# Reading a minibinder's interface with a MarR regulator

The starting design is a 63-residue helical minibinder that lays its second and third helices against a bacterial DNA-binding transcriptional regulator of the MarR family.

Target sequence: MYHKLMMENHLIFTKKVFEQLAERNLSSGQPKVLEYLKEHDGSVQKDIAIACKIEPATVTSLLIRMEKNGLVQRKLNNENRKYLNVFLTEKGEEEVTHVEKAFTTIENTALCNFTDDEKEQFIKYLERVNNNLKRV

Starting design: PSMAELIPRLSPEHLAQFVQEQADFAEEIPRLRELAKKEPELVRVTVEQEQEEFYEFLERYAQ

Modelled complex:
Amino acid sequence: MYHKLMMENHLIFTKKVFEQLAERNLSSGQPKVLEYLKEHDGSVQKDIAIACKIEPATVTSLLIRMEKNGLVQRKLNNENRKYLNVFLTEKGEEEVTHVEKAFTTIENTALCNFTDDEKEQFIKYLERVNNNLKRV
Amino acid sequence: PSMAELIPRLSPEHLAQFVQEQADFAEEIPRLRELAKKEPELVRVTVEQEQEEFYEFLERYAQ
Repeated sequence: MYHKLMMENHLIFTKKVFEQLAERNLSSGQPKVLEYLKEHDGSVQKDIAIACKIEPATVTSLLIRMEKNGLVQRKLNNENRKYLNVFLTEKGEEEVTHVEKAFTTIENTALCNFTDDEKEQFIKYLERVNNNLKRV
Repeated sequence: PSMAELIPRLSPEHLAQFVQEQADFAEEIPRLRELAKKEPELVRVTVEQEQEEFYEFLERYAQ
């Protein structure tokens, strides 16, 4: 049954990733923000909330805590001082590397008995499912 | 409409979420007080943005 398996897979995967990150002292939501900022350093807080699908007020509190822990730095936007740009620090860049390794480790475990062709086809099937759901 | 008018229009679920968001922000107030000693404008923008985000939450979910 697709929906039960998909939901269970999500929960198992998420749990395993957080176990990999247990020593990093990262709270829920922080890995998503770190990954986003790796590709979009300097984004405004609202864009982070939209991209990570986290409530804007939650992102503000989360970013303040991440700043306290030295992972990010927030700066006033030069063109519109109503907004804050968010940058990874050197420590933040190191943490995103650990986040990426945790994901890769769990992905490799999840697909350990797949051939390369099977992995490629599995990803294609998942992409097709996502595309079908976006159309409804 | 004011926040006082919108808050009663929230479902029990969204009211609980709104209250949790308020508590989460309140936990960071000591950090913001320390930051304001060096970066008062950044803190002002942070607080103003959060107030706007709370109001936008209410507008989104108030029936």

All structures and binding outcomes here are computed rather than measured.

The binder's E21, F25, E28, R31 and L32, on helix 2, follow a target helix from A57 to K68. On helix 3, E50, E53 and F54 gather around target A57, while E41, L42 and V45 meet the target's strands at R74, L76 and L84.

Each mutant is compared with the reference, the best design so far. Swaps are always in the binder, and target residues are labelled as such.

## 1. E28M and E56Q

Problem: Do E28M and E56Q make the binder stick better?

Solution: No, predicted binding stays roughly where it was, so the start remains the reference. Methionine keeps glutamate's contacts with target I64 and R65 and adds S61, while position 56 makes no lasting contact either way. Neither negative charge appears essential here.

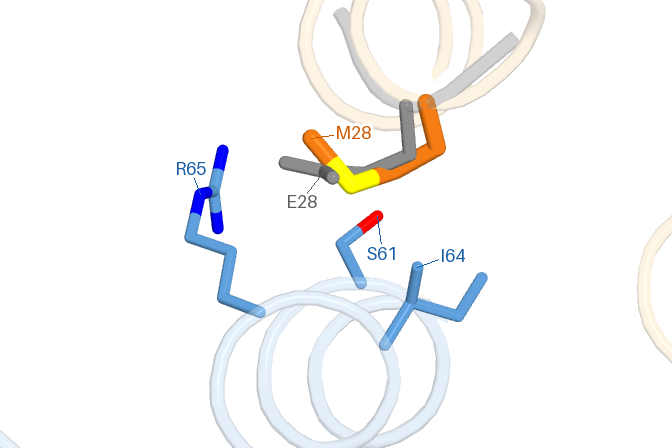
E28M beside target S61, I64 and R65, with the old side chain gray, the new one orange and target residues blue. The close-ups each come from a single predicted structure, whose polar contacts are dashed; the text counts only contacts that most of the models share.

## 2. D24H and F57R

Problem: In which direction do D24H and F57R push binding?

Solution: Downward, in the prediction. D24 grazes target S61, and F57 rests against target E55. Arginine could in principle pair with that glutamate, but the mutant has no reliable placement, so its contacts cannot explain the loss.

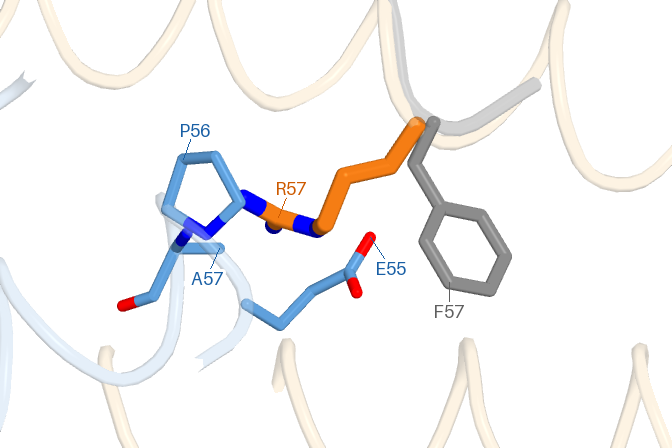
F57R, overlaid on the reference pose, near target E55, P56 and A57.

## 3. R31W and L42F

Problem: What's the binding verdict on R31W and L42F?

Solution: Unfavorable: weaker predicted binding. R31 lies against target K68, and L42 against target R74. Rigid aromatic rings may fit these spots poorly, although the mutant's position is too uncertain to blame either swap.

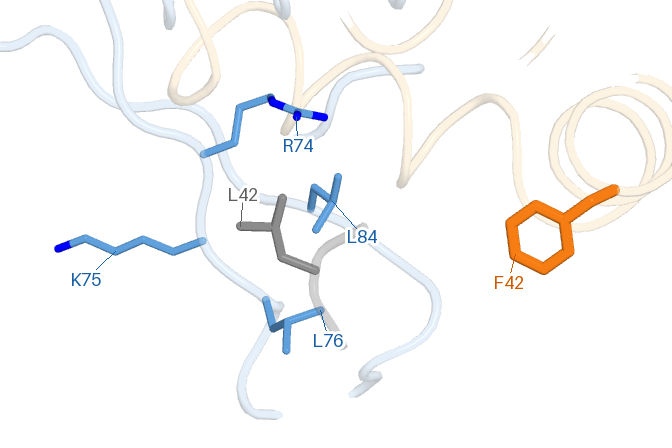
L42F, overlaid on the reference pose, near target R74, K75, L76 and L84.

## 4. L32K and E56D

Problem: How does binding fare with L32K and E56D?

Solution: Modelled binding is impaired, with no convincing pose. L32 makes a hydrophobic contact with target I64, whereas E56 has no steady partner. Putting a charge beside that isoleucine is the likelier cost, though it is not tested alone.

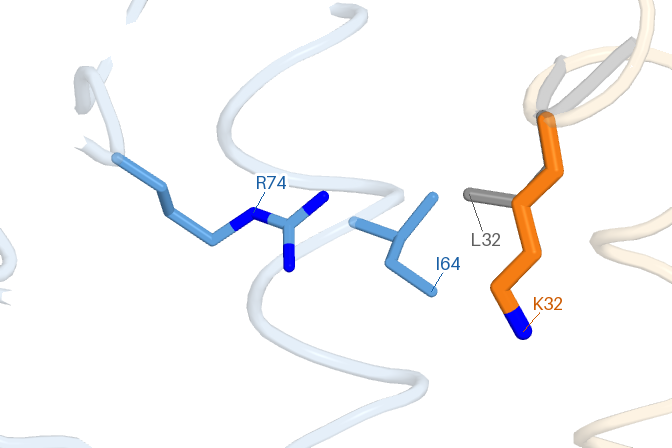
L32K, overlaid on the reference pose, near target I64 and R74.

## 5. V45Q and E53S

Problem: Do V45Q and E53S tighten the binder's hold?

Solution: No, they worsen predicted binding. V45 nestles against target L76, K82 and L84, and E53 hydrogen-bonds to target T60. Glutamine brings a polar amide to the leucines and serine shortens the reach at 53, but where either ends up is unclear.

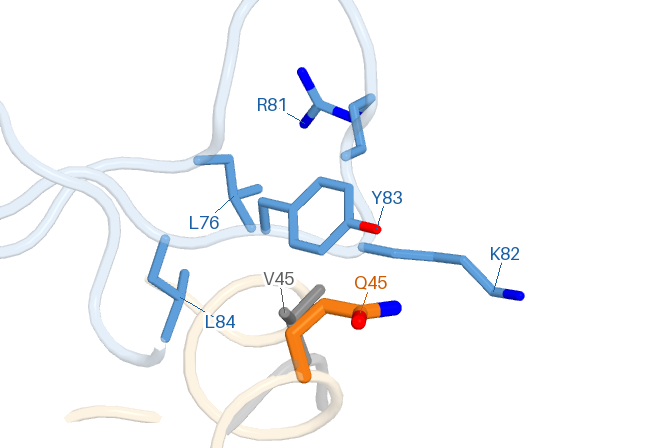
V45Q near target L76, K82 and L84.

## 6. E28Y and E53W

Problem: Which way do E28Y and E53W move binding?

Solution: Downward, by prediction. E28 leans on target I64 and R65, and E53 on target P56 and A57. Large rings might crowd the target helix, but there is no dependable pose to confirm it.

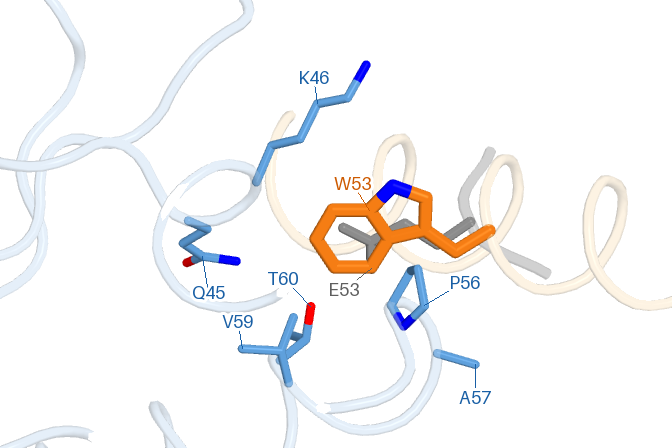
E53W near target P56, A57 and T60.

## 7. E41D and E50T

Problem: What's the verdict on E41D and E50T?

Solution: Indifferent: no real change is predicted, and neither swap is kept. Position 41 trades packing on target L76 for a salt bridge to target R81. The shorter T50 gives up contact with target A57 and the hydrogen bond to target T60. Gains, including a salt bridge from D24 to target R65, may offset the losses.

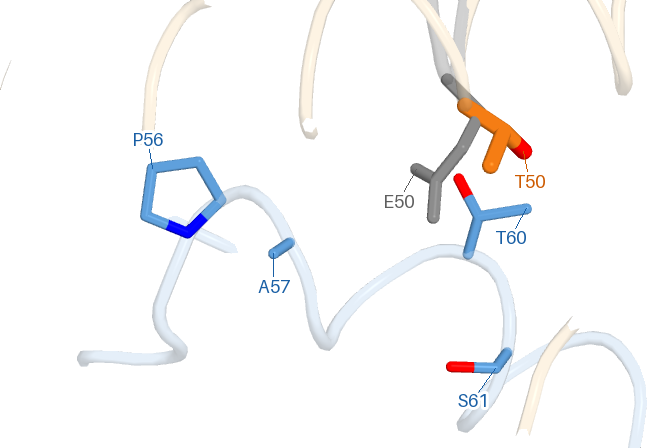
E50T near target A57, T60 and S61.

## 8. E21N and L42A

Problem: What becomes of binding with E21N and L42A?

Solution: It is impaired in the model. E21 touches target A57 and hydrogen-bonds to target T58, while L42 meets target R74. Shortening both side chains may loosen the hold on helix and strand together, though the new arrangement is uncertain.

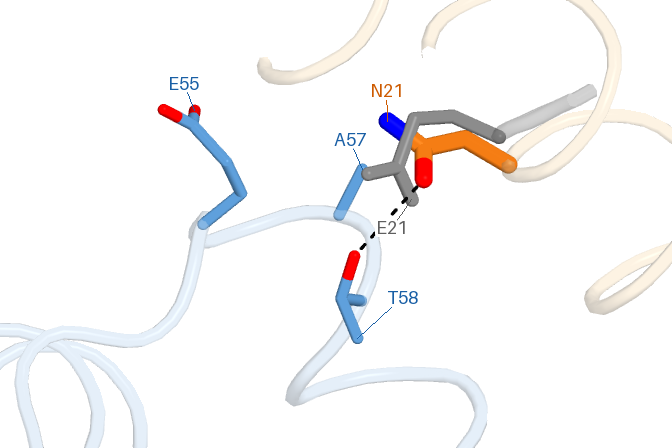
E21N near target E55, A57 and T58.

## 9. V45Q and Q49L

Problem: Does pairing V45Q with Q49L help the binder stick?

Solution: No, computed binding is worse, with no trustworthy placement. Q49 only brushes target Q45, K82 and L84, next to the patch that V45 covers. Another loss involving V45Q suggests that glutamine suits this patch poorly, without isolating it.

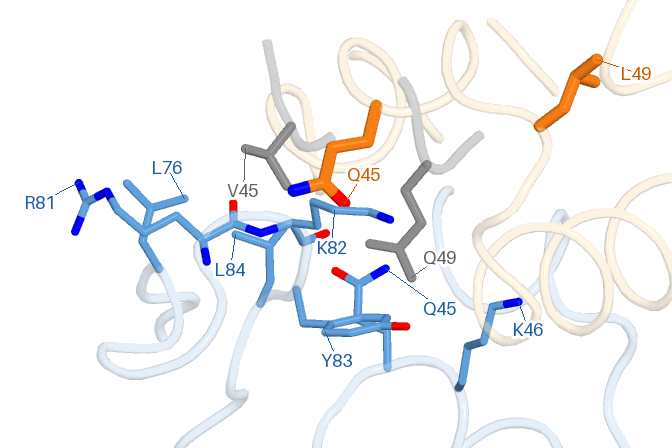
V45Q and Q49L, overlaid on the reference pose, near target Q45, L76, K82 and L84.

## 10. R31K and V45F

Problem: Where do R31K and V45F take binding?

Solution: Downward, the model says. Lysine preserves the charge beside target K68, and phenylalanine preserves hydrophobic character near target L76 and L84. Those properties alone seem insufficient, but the pose is too doubtful to show why.

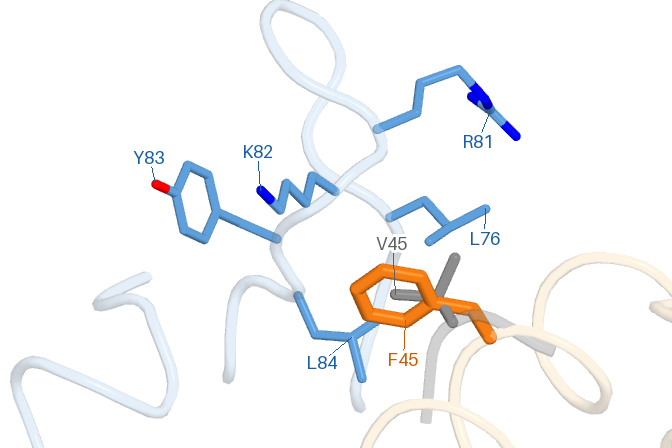
V45F near target L76, K82 and L84.

## 11. T46S and E53D

Problem: What's the binding verdict on T46S and E53D?

Solution: Unfavorable: binding is expected to weaken. T46 touches target I64 and hydrogen-bonds to target R74, while E53 bonds to target T60. Each swap removes one carbon, possibly costing packing or reach, and the mutant finds no clear pose.

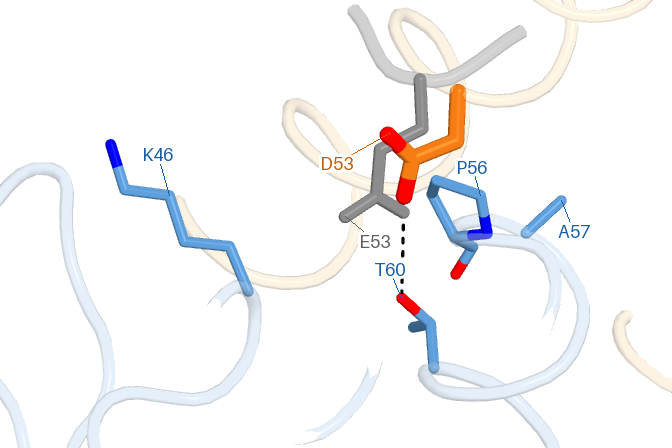
E53D near target P56, A57 and T60.

## 12. L35Y and V45Y

Problem: How does binding respond to L35Y and V45Y?

Solution: Predicted binding is impaired. L35 skims target E67 and R74, and V45 already sits against the target's strands. Two bulky tyrosines may be hard to accommodate, though their contacts cannot be read with confidence.

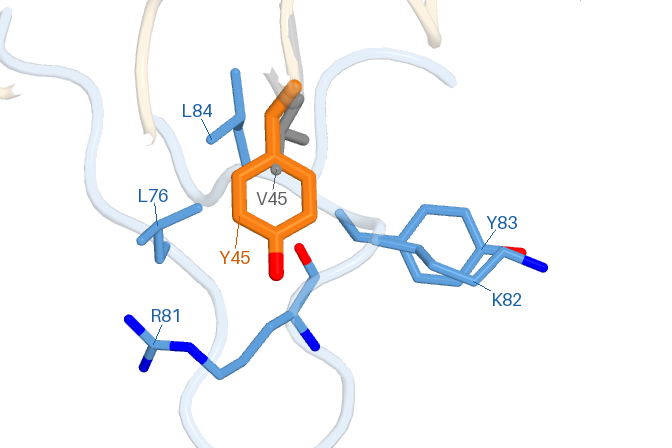
V45Y, overlaid on the reference pose, near target L76, K82 and L84.

## 13. E21I and E53D

Problem: Do E21I and E53D make the binder stick better?

Solution: Yes, predicted binding improves greatly, and this mutant becomes the reference. I21 keeps contact with target A57 but drops glutamate's hydrogen bonds to target T58. D53 stays against target P56 and A57 without bonding to T60, and the binder's F25 shifts from target I64 to T60.

A hydrophobic side chain may suit alanine's methyl group better than a charged one, which must shed water to approach. Since E53D also appears in a losing mutant, E21I is the likelier contributor, but neither is isolated.

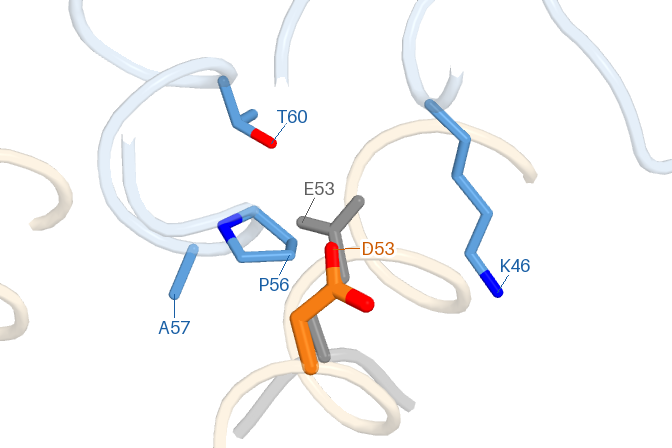
E53D beside target K46, P56, A57 and T60.

## 14. D24Y and L42S

Problem: In which direction do D24Y and L42S push binding?

Solution: Downward, as modelled. Where D24 makes only glancing contact, Y24 lies along target T58, S61 and R65 and hydrogen-bonds to R65. However, L42 covers target R74, K75, L76 and L84 in this reference, and serine scarcely reaches the two leucines. The lost strand packing plausibly outweighs tyrosine's gains.

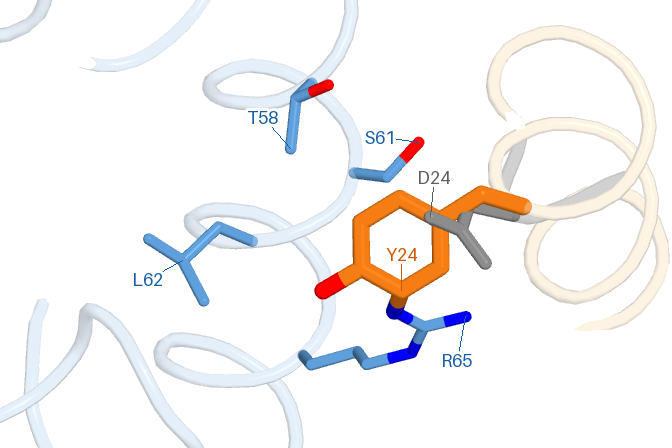
D24Y near target T58, S61 and R65.

## 15. M3F and V45R

Problem: What's the verdict on M3F and V45R?

Solution: Unfavorable: much weaker predicted binding. R45 hydrogen-bonds to the backbone of target K82 but loses valine's contacts with target L76 and L84. The salt bridge from E41 to target R81 also goes. Uncovering the leucines may be costly, though M3F, on helix 1 and without steady target contact, could act indirectly.

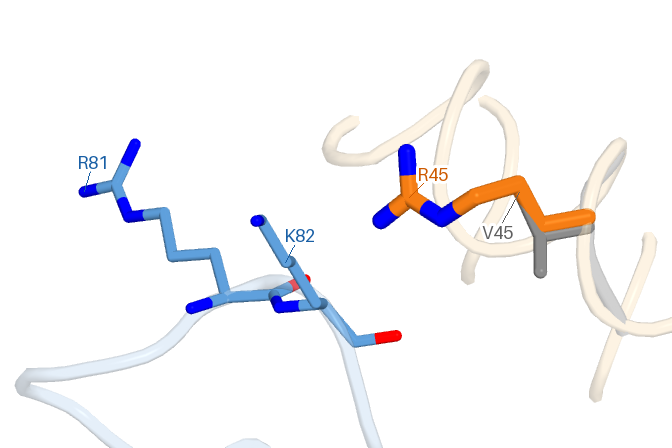
V45R near target R81 and K82, with the reference binder overlaid on the new pose.

## 16. I21M and D24K

Problem: How does binding fare with I21M and D24K?

Solution: It is severely impaired in the prediction. M21 still meets target A57, but K24 loses aspartate's light contact with target S61 and R65, and F25 loses its backbone hydrogen bond to target S61. Lysine may be repelled by target R65, and flexible methionine may fit less snugly than isoleucine.

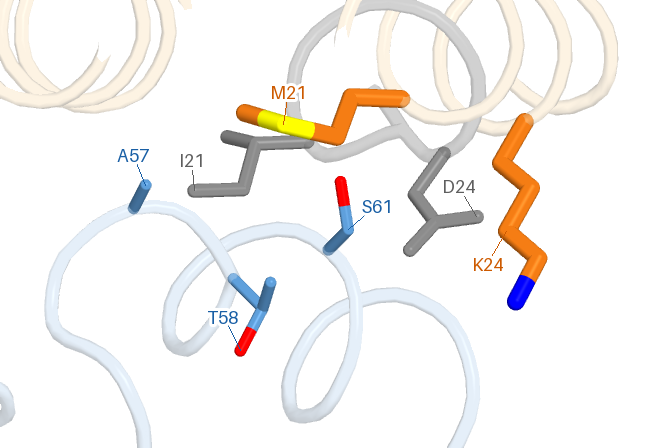
I21M and D24K near target A57, T58 and S61.

## 17. Q17E and D53S

Problem: Do Q17E and D53S strengthen the binder's hold?

Solution: No, predicted binding stays about level, and the reference stands. Position 17 goes from grazing target E55 to placing a like charge near it. S53 preserves aspartate's packing on target P56 and A57, suggesting that this contact needs no charge.

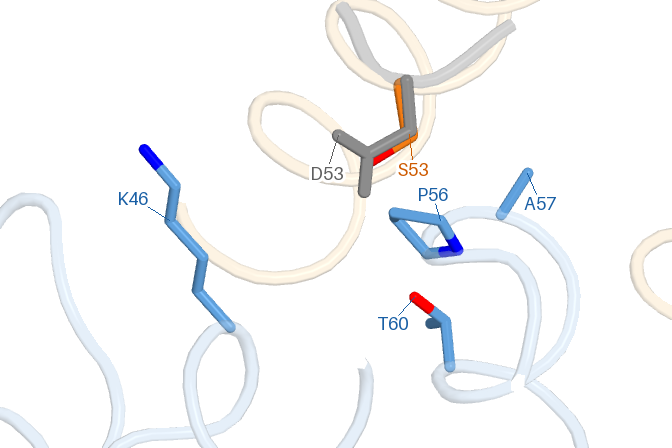
D53S near target P56, A57 and T60.

## 18. R31Y and V45R

Problem: Which way do R31Y and V45R move binding?

Solution: Upward, by prediction, and both swaps are kept. Y31 retains contact with target I64 and K68 and adds packing and a hydrogen bond to target E67. Nearby, E28 gains a salt bridge to target K68. R45 bonds to the backbone of target K82 and this time keeps valine's contacts with target L76 and L84, although E41 and L42 let go of L76.

Arginine's carbon chain can cover leucines while its tip donates a hydrogen bond. Its opposite result alongside M3F suggests that its fit depends on the accompanying swap.

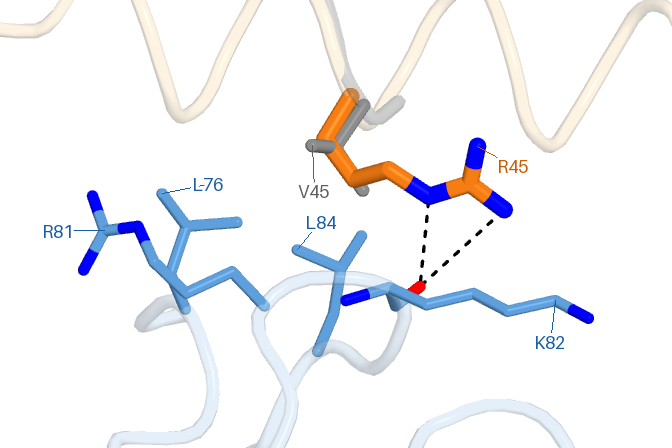
V45R near target L76, R81, K82 and L84.

## What this target wants

The best design in the series carries E21I, R31Y, V45R and E53D. It has a confidently modelled interface and is predicted to bind far better than the start.

Final design: PSMAELIPRLSPEHLAQFVQIQADFAEEIPYLRELAKKEPELVRRTVEQEQEDFYEFLERYAQ

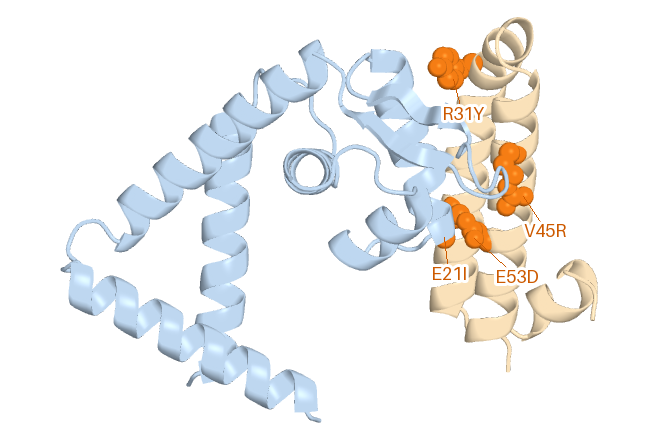
The final complex, with the target pale blue, the binder pale orange and side chains that differ from the start as orange spheres.

Along the target helix, the predictions favor hydrophobic packing: I21 and F54 on target A57, and F25, Y31 and L32 on target I64. Polar contacts frame this surface. Acidic D24, E27 and E28 pair with target R65, R60 pairs with target E55, and Y31 and E50 hydrogen-bond to target E67 and T60 respectively. With I21 present, a short side chain appears sufficient at binder position 53.

On the target's strands, they favor keeping L42 and T46 against target R74, with a residue at binder position 45 that covers target L76 and L84. Valine does this, as does arginine alongside Y31.

Because the swaps come in pairs, the cautions are tentative. The predictions argue against lysine at binder positions 24 or 32, shrinking L42, and glutamine or aromatic rings at 45. They also disfavor giving up strand packing in exchange for a new hydrogen bond.